The target was the MRH domain of the human cation-independent mannose-6-phosphate receptor.

Target sequence: VDCQVTDLAGNEYDLTGLSTVRKPWTAVDTSVDGRKRTFYLSVCNPLPYIPGCQGSAVGSCLVSEGNSWNLGVVQMSPQAAANGSLSIMYVNGDKCGNQRFSTRITFECAQISGSPAFQLQDGCEYVFIWRTVEACPV

Starting minibinder sequence: NLTKLQQGFILFEKYMEVSEEVDDEEEAYKIIAQYIADNIDIFDADVIVDFLEHVILPEIKYDILKDKLDVLDDESRKKILDFLEKLIKELQ

Backbone model:
Amino acid sequence: VDCQVTDLAGNEYDLTGLSTVRKPWTAVDTSVDGRKRTFYLSVCNPLPYIPGCQGSAVGSCLVSEGNSWNLGVVQMSPQAAANGSLSIMYVNGDKCGNQRFSTRITFECAQISGSPAFQLQDGCEYVFIWRTVEACPV
Amino acid sequence: NLTKLQQGFILFEKYMEVSEEVDDEEEAYKIIAQYIADNIDIFDADVIVDFLEHVILPEIKYDILKDKLDVLDDESRKKILDFLEKLIKELQ
């Protein structure tokens, strides 16, 4: 999908620098009983091959204790919120009760080479925050 | 004992580790190929082939290596080892 976005104030953003073909971005969470949950995330393009994370256009994948789940597919371009923050939404993941898993990545402009961090799980939605220079206006 | 998914992630995580430590991609591929060869008995044959065909071989420009890695029978480990030896030599 298109990796560029313009907010309502006319600021331009380009997340192409975070789009990777070879190696997925990784976030790790151990806050649930010390159980390691590893999240693999892409930006704008589907994830590269990851065992157990197969499917059409997977953008977010959870691996834990020998299992994996599709947490949403790449269908929408990045969005600029009314408050100027950038976000990516991946939807239509694996079945989660009567819903499907989804992922929301919220980007913050910062003068660092940052990586995604797991923030919280709200039911079937997994939320990440990502502080990075790549999220600054161009 | 390890499930096939667990085996796949052992290979994938080792590949990620090597790729972070080594800047030259062909040297990284040589290292992971040697790792697989040294640990051939840990992994089921179809797990190794799946890893090679989806992770390493799409990036290799040596078309002769992309052919004929069929997961076959109970002796497939020997065929995999022979293939890995060829891969390592090609990446010299």

All structures and binding effects described here were predicted by computation, not measured.

## Mutant 1: L84F

With L84F, in the binder's fifth helix, the modelled interface deteriorated slightly. Leu84 had made no consistent contact with the target, and the mutant could not be placed on it with confidence. The larger ring may have disturbed the binder's own packing, but the contacts offered no explanation. The starting design remained the current lead.

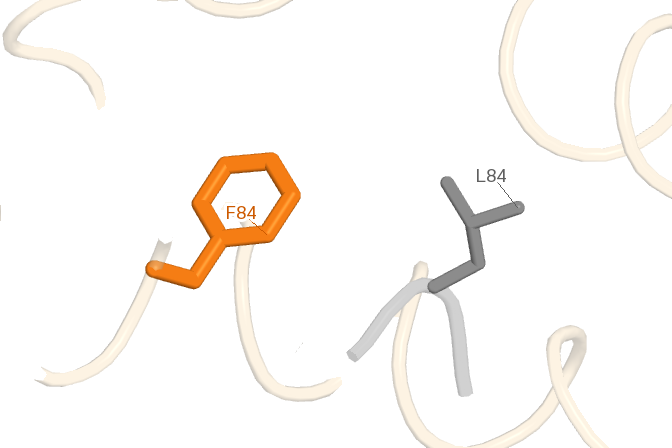
L84F, with the old binder overlaid on the new pose, the old side chain gray and the new one orange; target residues, blue in close-ups, are too distant to appear. The close-ups each come from a single predicted structure, whose polar contacts are dashed; the discussion ignores those that don't recur across predictions.

## Mutant 2: Q6L, E25Q, Y29W

Combining Q6L in helix 1 with E25Q and Y29W in helix 2 made the modelled interface deteriorate. The binder's Glu25 had formed a salt bridge with target Arg22, which neutral glutamine cannot do. Gln6 and Tyr29 had only grazed target Gly66 and Arg22, respectively. No reliable pose emerged, and no single mutation could be blamed.

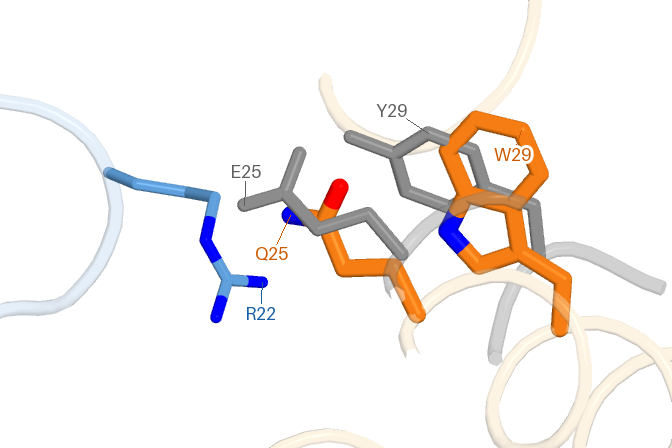
E25Q and Y29W beside target Arg22.

## Mutant 3: F9D, S19Y, H54A

The next mutant carried F9D, S19Y and H54A, and its modelled interface deteriorated. In helix 1, Phe9 had rested against target Tyr40, Ile50, Pro51 and Val63, and Ser19 against target Lys23. His54, in helix 3, had met target Tyr49. Burying a charged aspartate in a hydrophobic patch is costly, which could explain why the pose became uncertain, although added bulk at 19 or the missing ring at 54 might also have contributed.

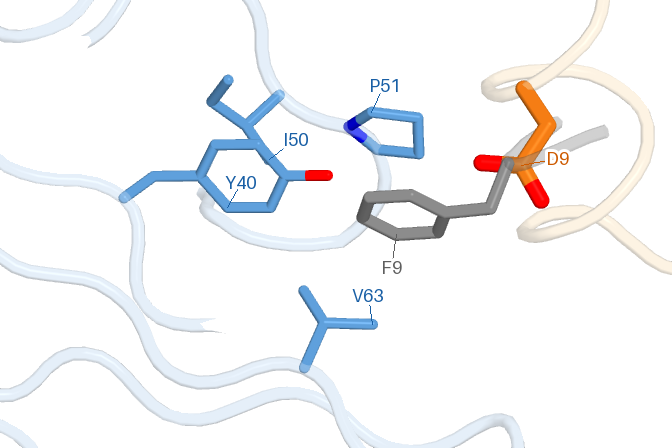
F9D with target Tyr40, Ile50, Pro51 and Val63.

## Mutant 4: F12I

When F12I was made alone, the modelled interface deteriorated. From helix 1, Phe12 had reached target Pro24, Tyr40, Ile50 and Pro51, whereas the mutant found no convincing position. Isoleucine is also hydrophobic, so shape probably mattered: a short, branched side chain cannot match the reach of a phenyl ring or the flat face it offers to prolines.

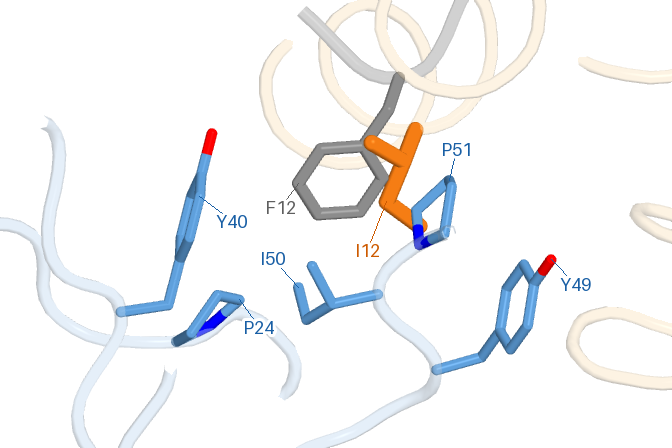
F12I among target Pro24, Tyr40, Tyr49, Ile50 and Pro51.

## Mutant 5: Y29E

Y29E, in helix 2, caused the modelled interface to deteriorate. Tyr29 had only brushed target Arg22. An acid near an arginine could in principle form a salt bridge, but this mutant had no dependable pose, and so faint an original contact did little to explain the loss.

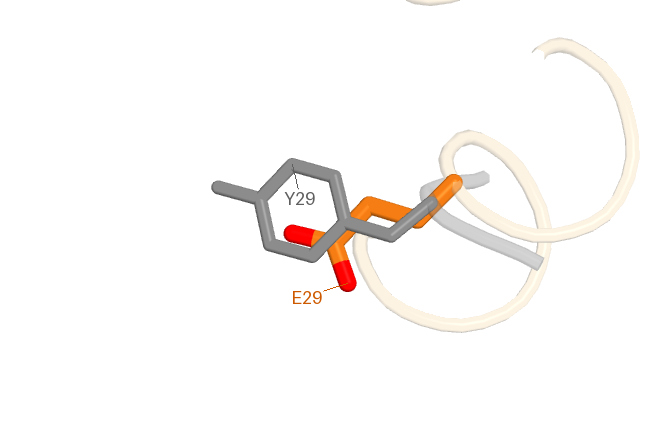
Y29E, with the old binder overlaid on the new pose and no target residue near enough to draw.

## Mutant 6: F9M, Y29D

Pairing F9M with Y29D left the modelled interface essentially unchanged. Met9 retained the packing against target Tyr40, Ile50 and Pro51, though not Val63, suggesting that a flexible hydrophobic chain could stand in for the ring. Asp29 made no lasting contact.

Elsewhere, the binder gained backbone hydrogen bonds from Met16 to target Lys23 and from Ser19 to target Arg22. It lost the Glu25 salt bridge, along with the packing of Leu5 on target Pro51 and of Phe12 on target Tyr40. These changes apparently balanced out, and neither mutation was kept.

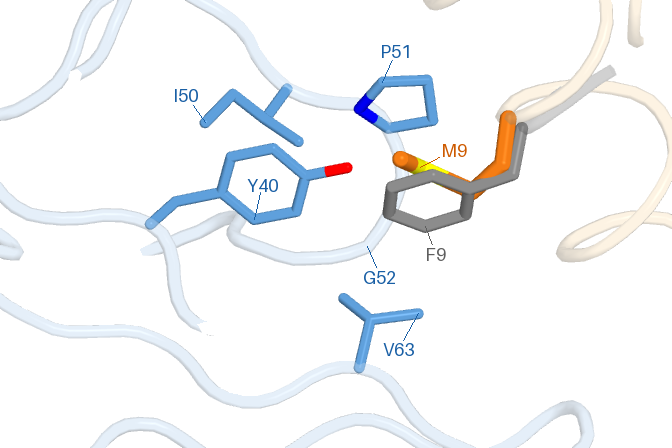
F9M with target Tyr40, Ile50, Pro51, Gly52 and Val63.

## Mutant 7: Y29D

With Y29D by itself, the modelled interface deteriorated. Tyr29's light touch on target Arg22 gave way to an uncertain pose, as it had with glutamate. Since the same mutation had been tolerated alongside F9M, Met9 seemed to have offset its cost, though how was unclear.

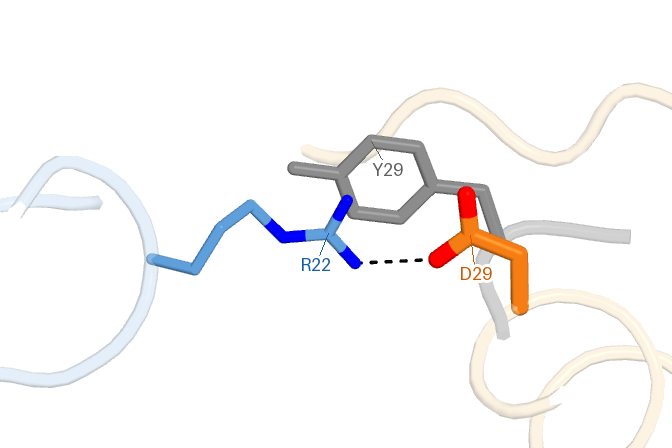
Y29D and target Arg22, with the old binder overlaid on the new pose.

## Mutant 8: M16D, Y29Q, E59L

Under M16D, Y29Q and E59L together, the modelled interface deteriorated. Met16, in helix 1, had lain against target Lys23 and Pro24, while Tyr29 and helix 4's Glu59 had scarcely reached target Arg22. Aspartate is too short and polar to reproduce methionine's packing, making it a plausible cause. However, the mutant gave no trustworthy pose, and other substitutions of Tyr29 had been harmful on their own.

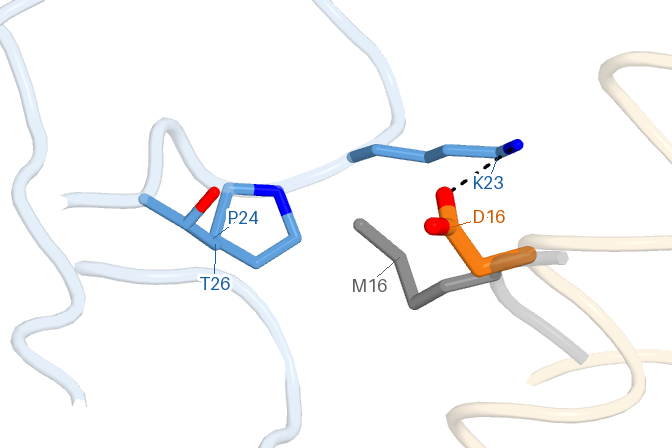
M16D near target Lys23, Pro24 and Thr26.

## Mutant 9: F9V, F12A, H54Y

F9V, F12A and H54Y came next, and the modelled interface deteriorated. Both phenylalanines that had covered the target patch around Tyr40, Ile50 and Pro51 became much smaller residues, and the binder's placement was no longer clear. Lost hydrophobic surface was the likely reason, in keeping with F12I. The effect of putting tyrosine where His54 had met target Tyr49 could not be separated out.

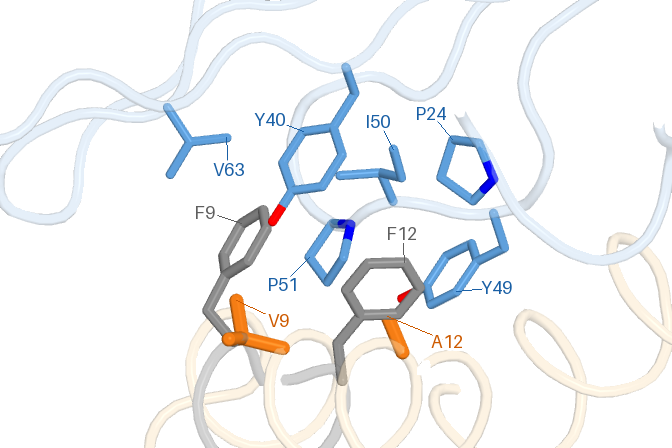
F12A and F9V with target Pro24, Tyr40, Tyr49, Ile50, Pro51 and Val63.

## Mutant 10: E25W

With E25W, in helix 2, the modelled interface improved. Glu25's packing and salt bridge with target Arg22 disappeared, and Trp25 made no stable target contact in their place.

Contacts along helix 1 were rearranged. Gln6 and Phe9 now pressed against target Gly66, and Tyr15 against target Lys23, while Leu5 left target Pro51 and Asn67 and Phe9 left target Tyr40. The benefit therefore seemed indirect, and the salt bridge dispensable. This mutant became the current lead.

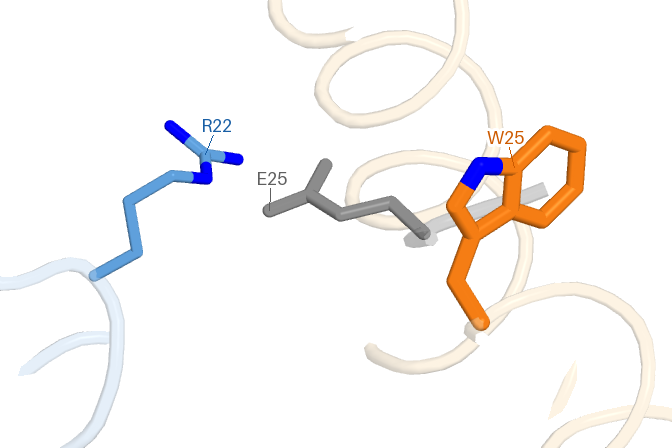
E25W beside target Arg22.

## Mutant 11: K61Y, F83V

Adding K61Y in helix 4 and F83V in helix 5 improved the modelled interface. Neither position held a steady contact with the target before or after, yet the binder shifted. Leu5 regained target Pro51, Phe12 reached target Tyr49, and Tyr15 hydrogen-bonded to the backbone of target Arg22. In exchange, Gln6, Phe12 and Tyr15 gave up their packing on target Gly66, Pro24 and Lys23, respectively.

The mutations may have altered how the binder's helices sat together, though neither could be credited alone. Both joined E25W in the current lead.

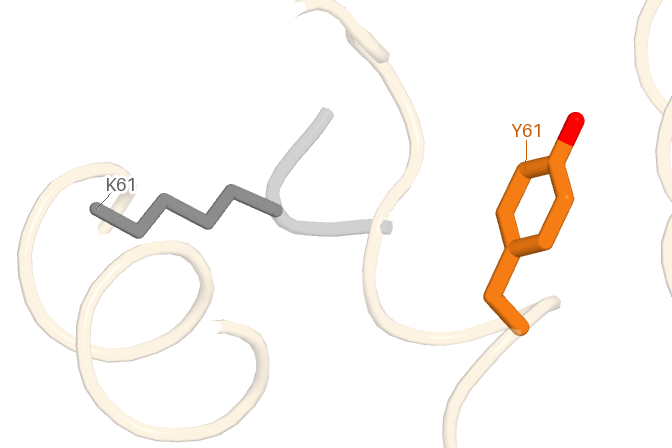
K61Y, with the old binder overlaid on the new pose and no target residue within drawing range.

## Mutant 12: F9L, D23E

After F9L and D23E, the modelled interface was about the same. Leu9 preserved Phe9's contacts with target Pro51 and Val63 and added Gly66, Asn67 and Ser68, again suggesting that this position did not require a ring. In the loop after helix 1, Glu23 lost the backbone hydrogen bond that Asp23 had made with target Arg22.

The binder also gained contacts through Gln6, Met16 and Ser19, but Phe12 and Phe51 came off target Tyr49, and Tyr15 off target Pro48. The current lead stayed as it was.

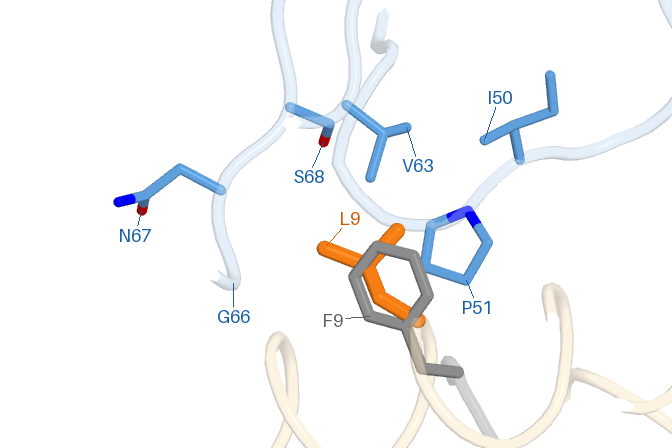
F9L with target Ile50, Pro51, Val63, Gly66, Asn67 and Ser68.

## Mutant 13: E20D, W25E, L57M

This mutant combined E20D, W25E and L57M, and the modelled interface improved. Asp20, in helix 1, maintained Glu20's salt bridge to target Lys23 with a shorter side chain. Trp25 had by now settled against target Val21 and Arg22. The restored Glu25 only skimmed that arginine, and the binder's Tyr29 packed against it instead. Loop position 57 had no persistent target contact as either residue.

Removing the bulky tryptophan may have made room for Tyr29, but the mutations were not tried separately. All three were carried into the current lead, undoing a mutation that had helped in an earlier setting.

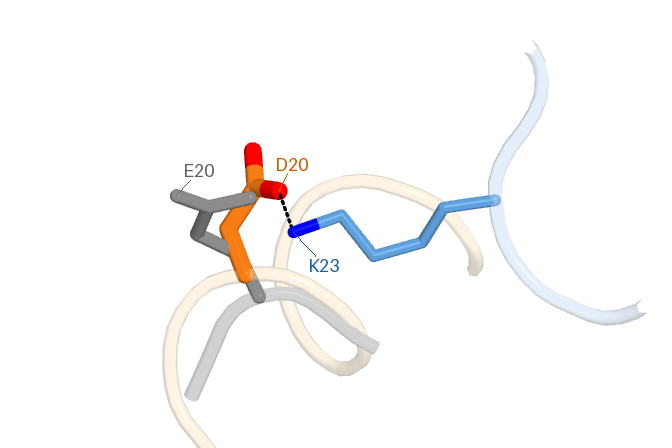
E20D beside target Lys23.

## Mutant 14: L5K, V22E, Y29Q

Introducing L5K, V22E and Y29Q made the modelled interface deteriorate. In helix 1, Leu5's hydrophobic contact with target Pro51 was lost, and Lys5 instead lay against target Gly66, hydrogen-bonding to its backbone and to Asn67. In the binder's loop, Glu22 kept Val22's backbone hydrogen bond to target Arg22. Gln29 hardly reached that arginine, while Glu25 recovered its packing and salt bridge there.

The new polar contacts apparently did not make up for the packing of Leu5 and Tyr29, although each mutation's share was unknown. None was kept.

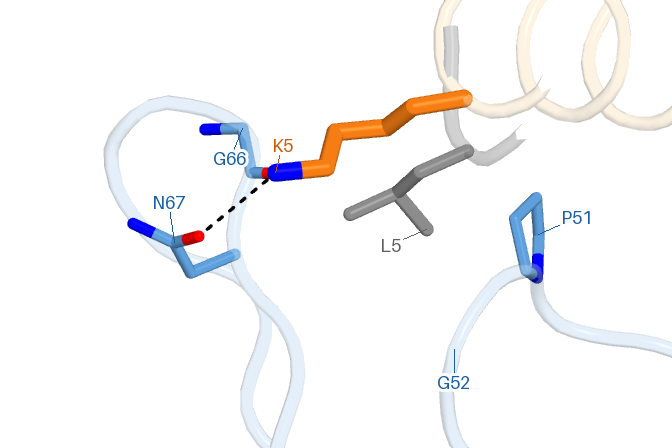
L5K with target Pro51, Gly52, Gly66 and Asn67.

## The best design and what the predictions favor

Mutant 13 was the best design overall, differing from the start by E20D, L57M, K61Y and F83V. Its modelled interface had improved greatly over the starting one, and was predicted with moderate confidence.

Final sequence: NLTKLQQGFILFEKYMEVSDEVDDEEEAYKIIAQYIADNIDIFDADVIVDFLEHVIMPEIYYDILKDKLDVLDDESRKKILDVLEKLIKELQ

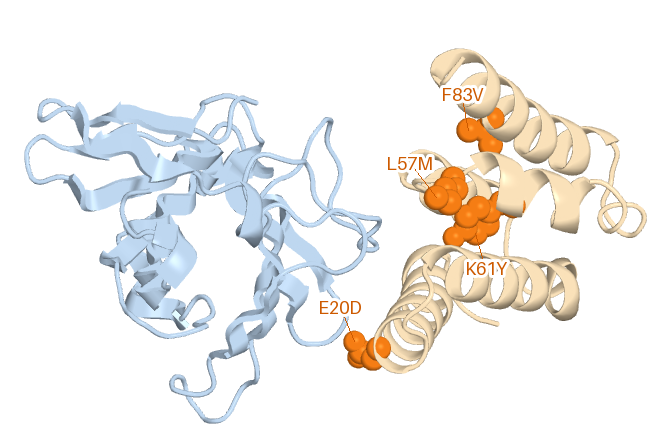
The whole final complex, with the target pale blue, the binder pale orange and the side chains that differ from the start shown as orange spheres.

The predictions favor a binder that lays a hydrophobic helix face over the target's Pro51 and its neighbours. Binder position 12 appears to need a large, flat side chain, with phenylalanine covering target Tyr40, Tyr49, Ile50 and Pro51. Position 9, against target Pro51 and Val63, seems more flexible, accepting methionine or leucine in combination with other mutations. Leu5 on target Pro51 and Met16 on target Pro24 extend this face. Beside it, the binder's Phe51 and His54 rings meet target Tyr49, and Ile56 meets target Val21.

Around target Arg22 and Lys23, the favored arrangement mixes packing with polar contacts. The binder's Tyr15 and Tyr29 lie against the arginine, Tyr15 and Val22 add hydrogen bonds involving backbone atoms, and Ser19 and an acid at position 20 engage the lysine. A salt bridge from position 25 appears optional, and positions away from the interface, such as 61 and 83, may matter through the pose.

The predictions argue against shrinking Phe12 or introducing an acid at position 29 on its own. More tentatively, because these mutations came in groups, they also discourage charged side chains at the binder's hydrophobic positions 5, 9 and 16.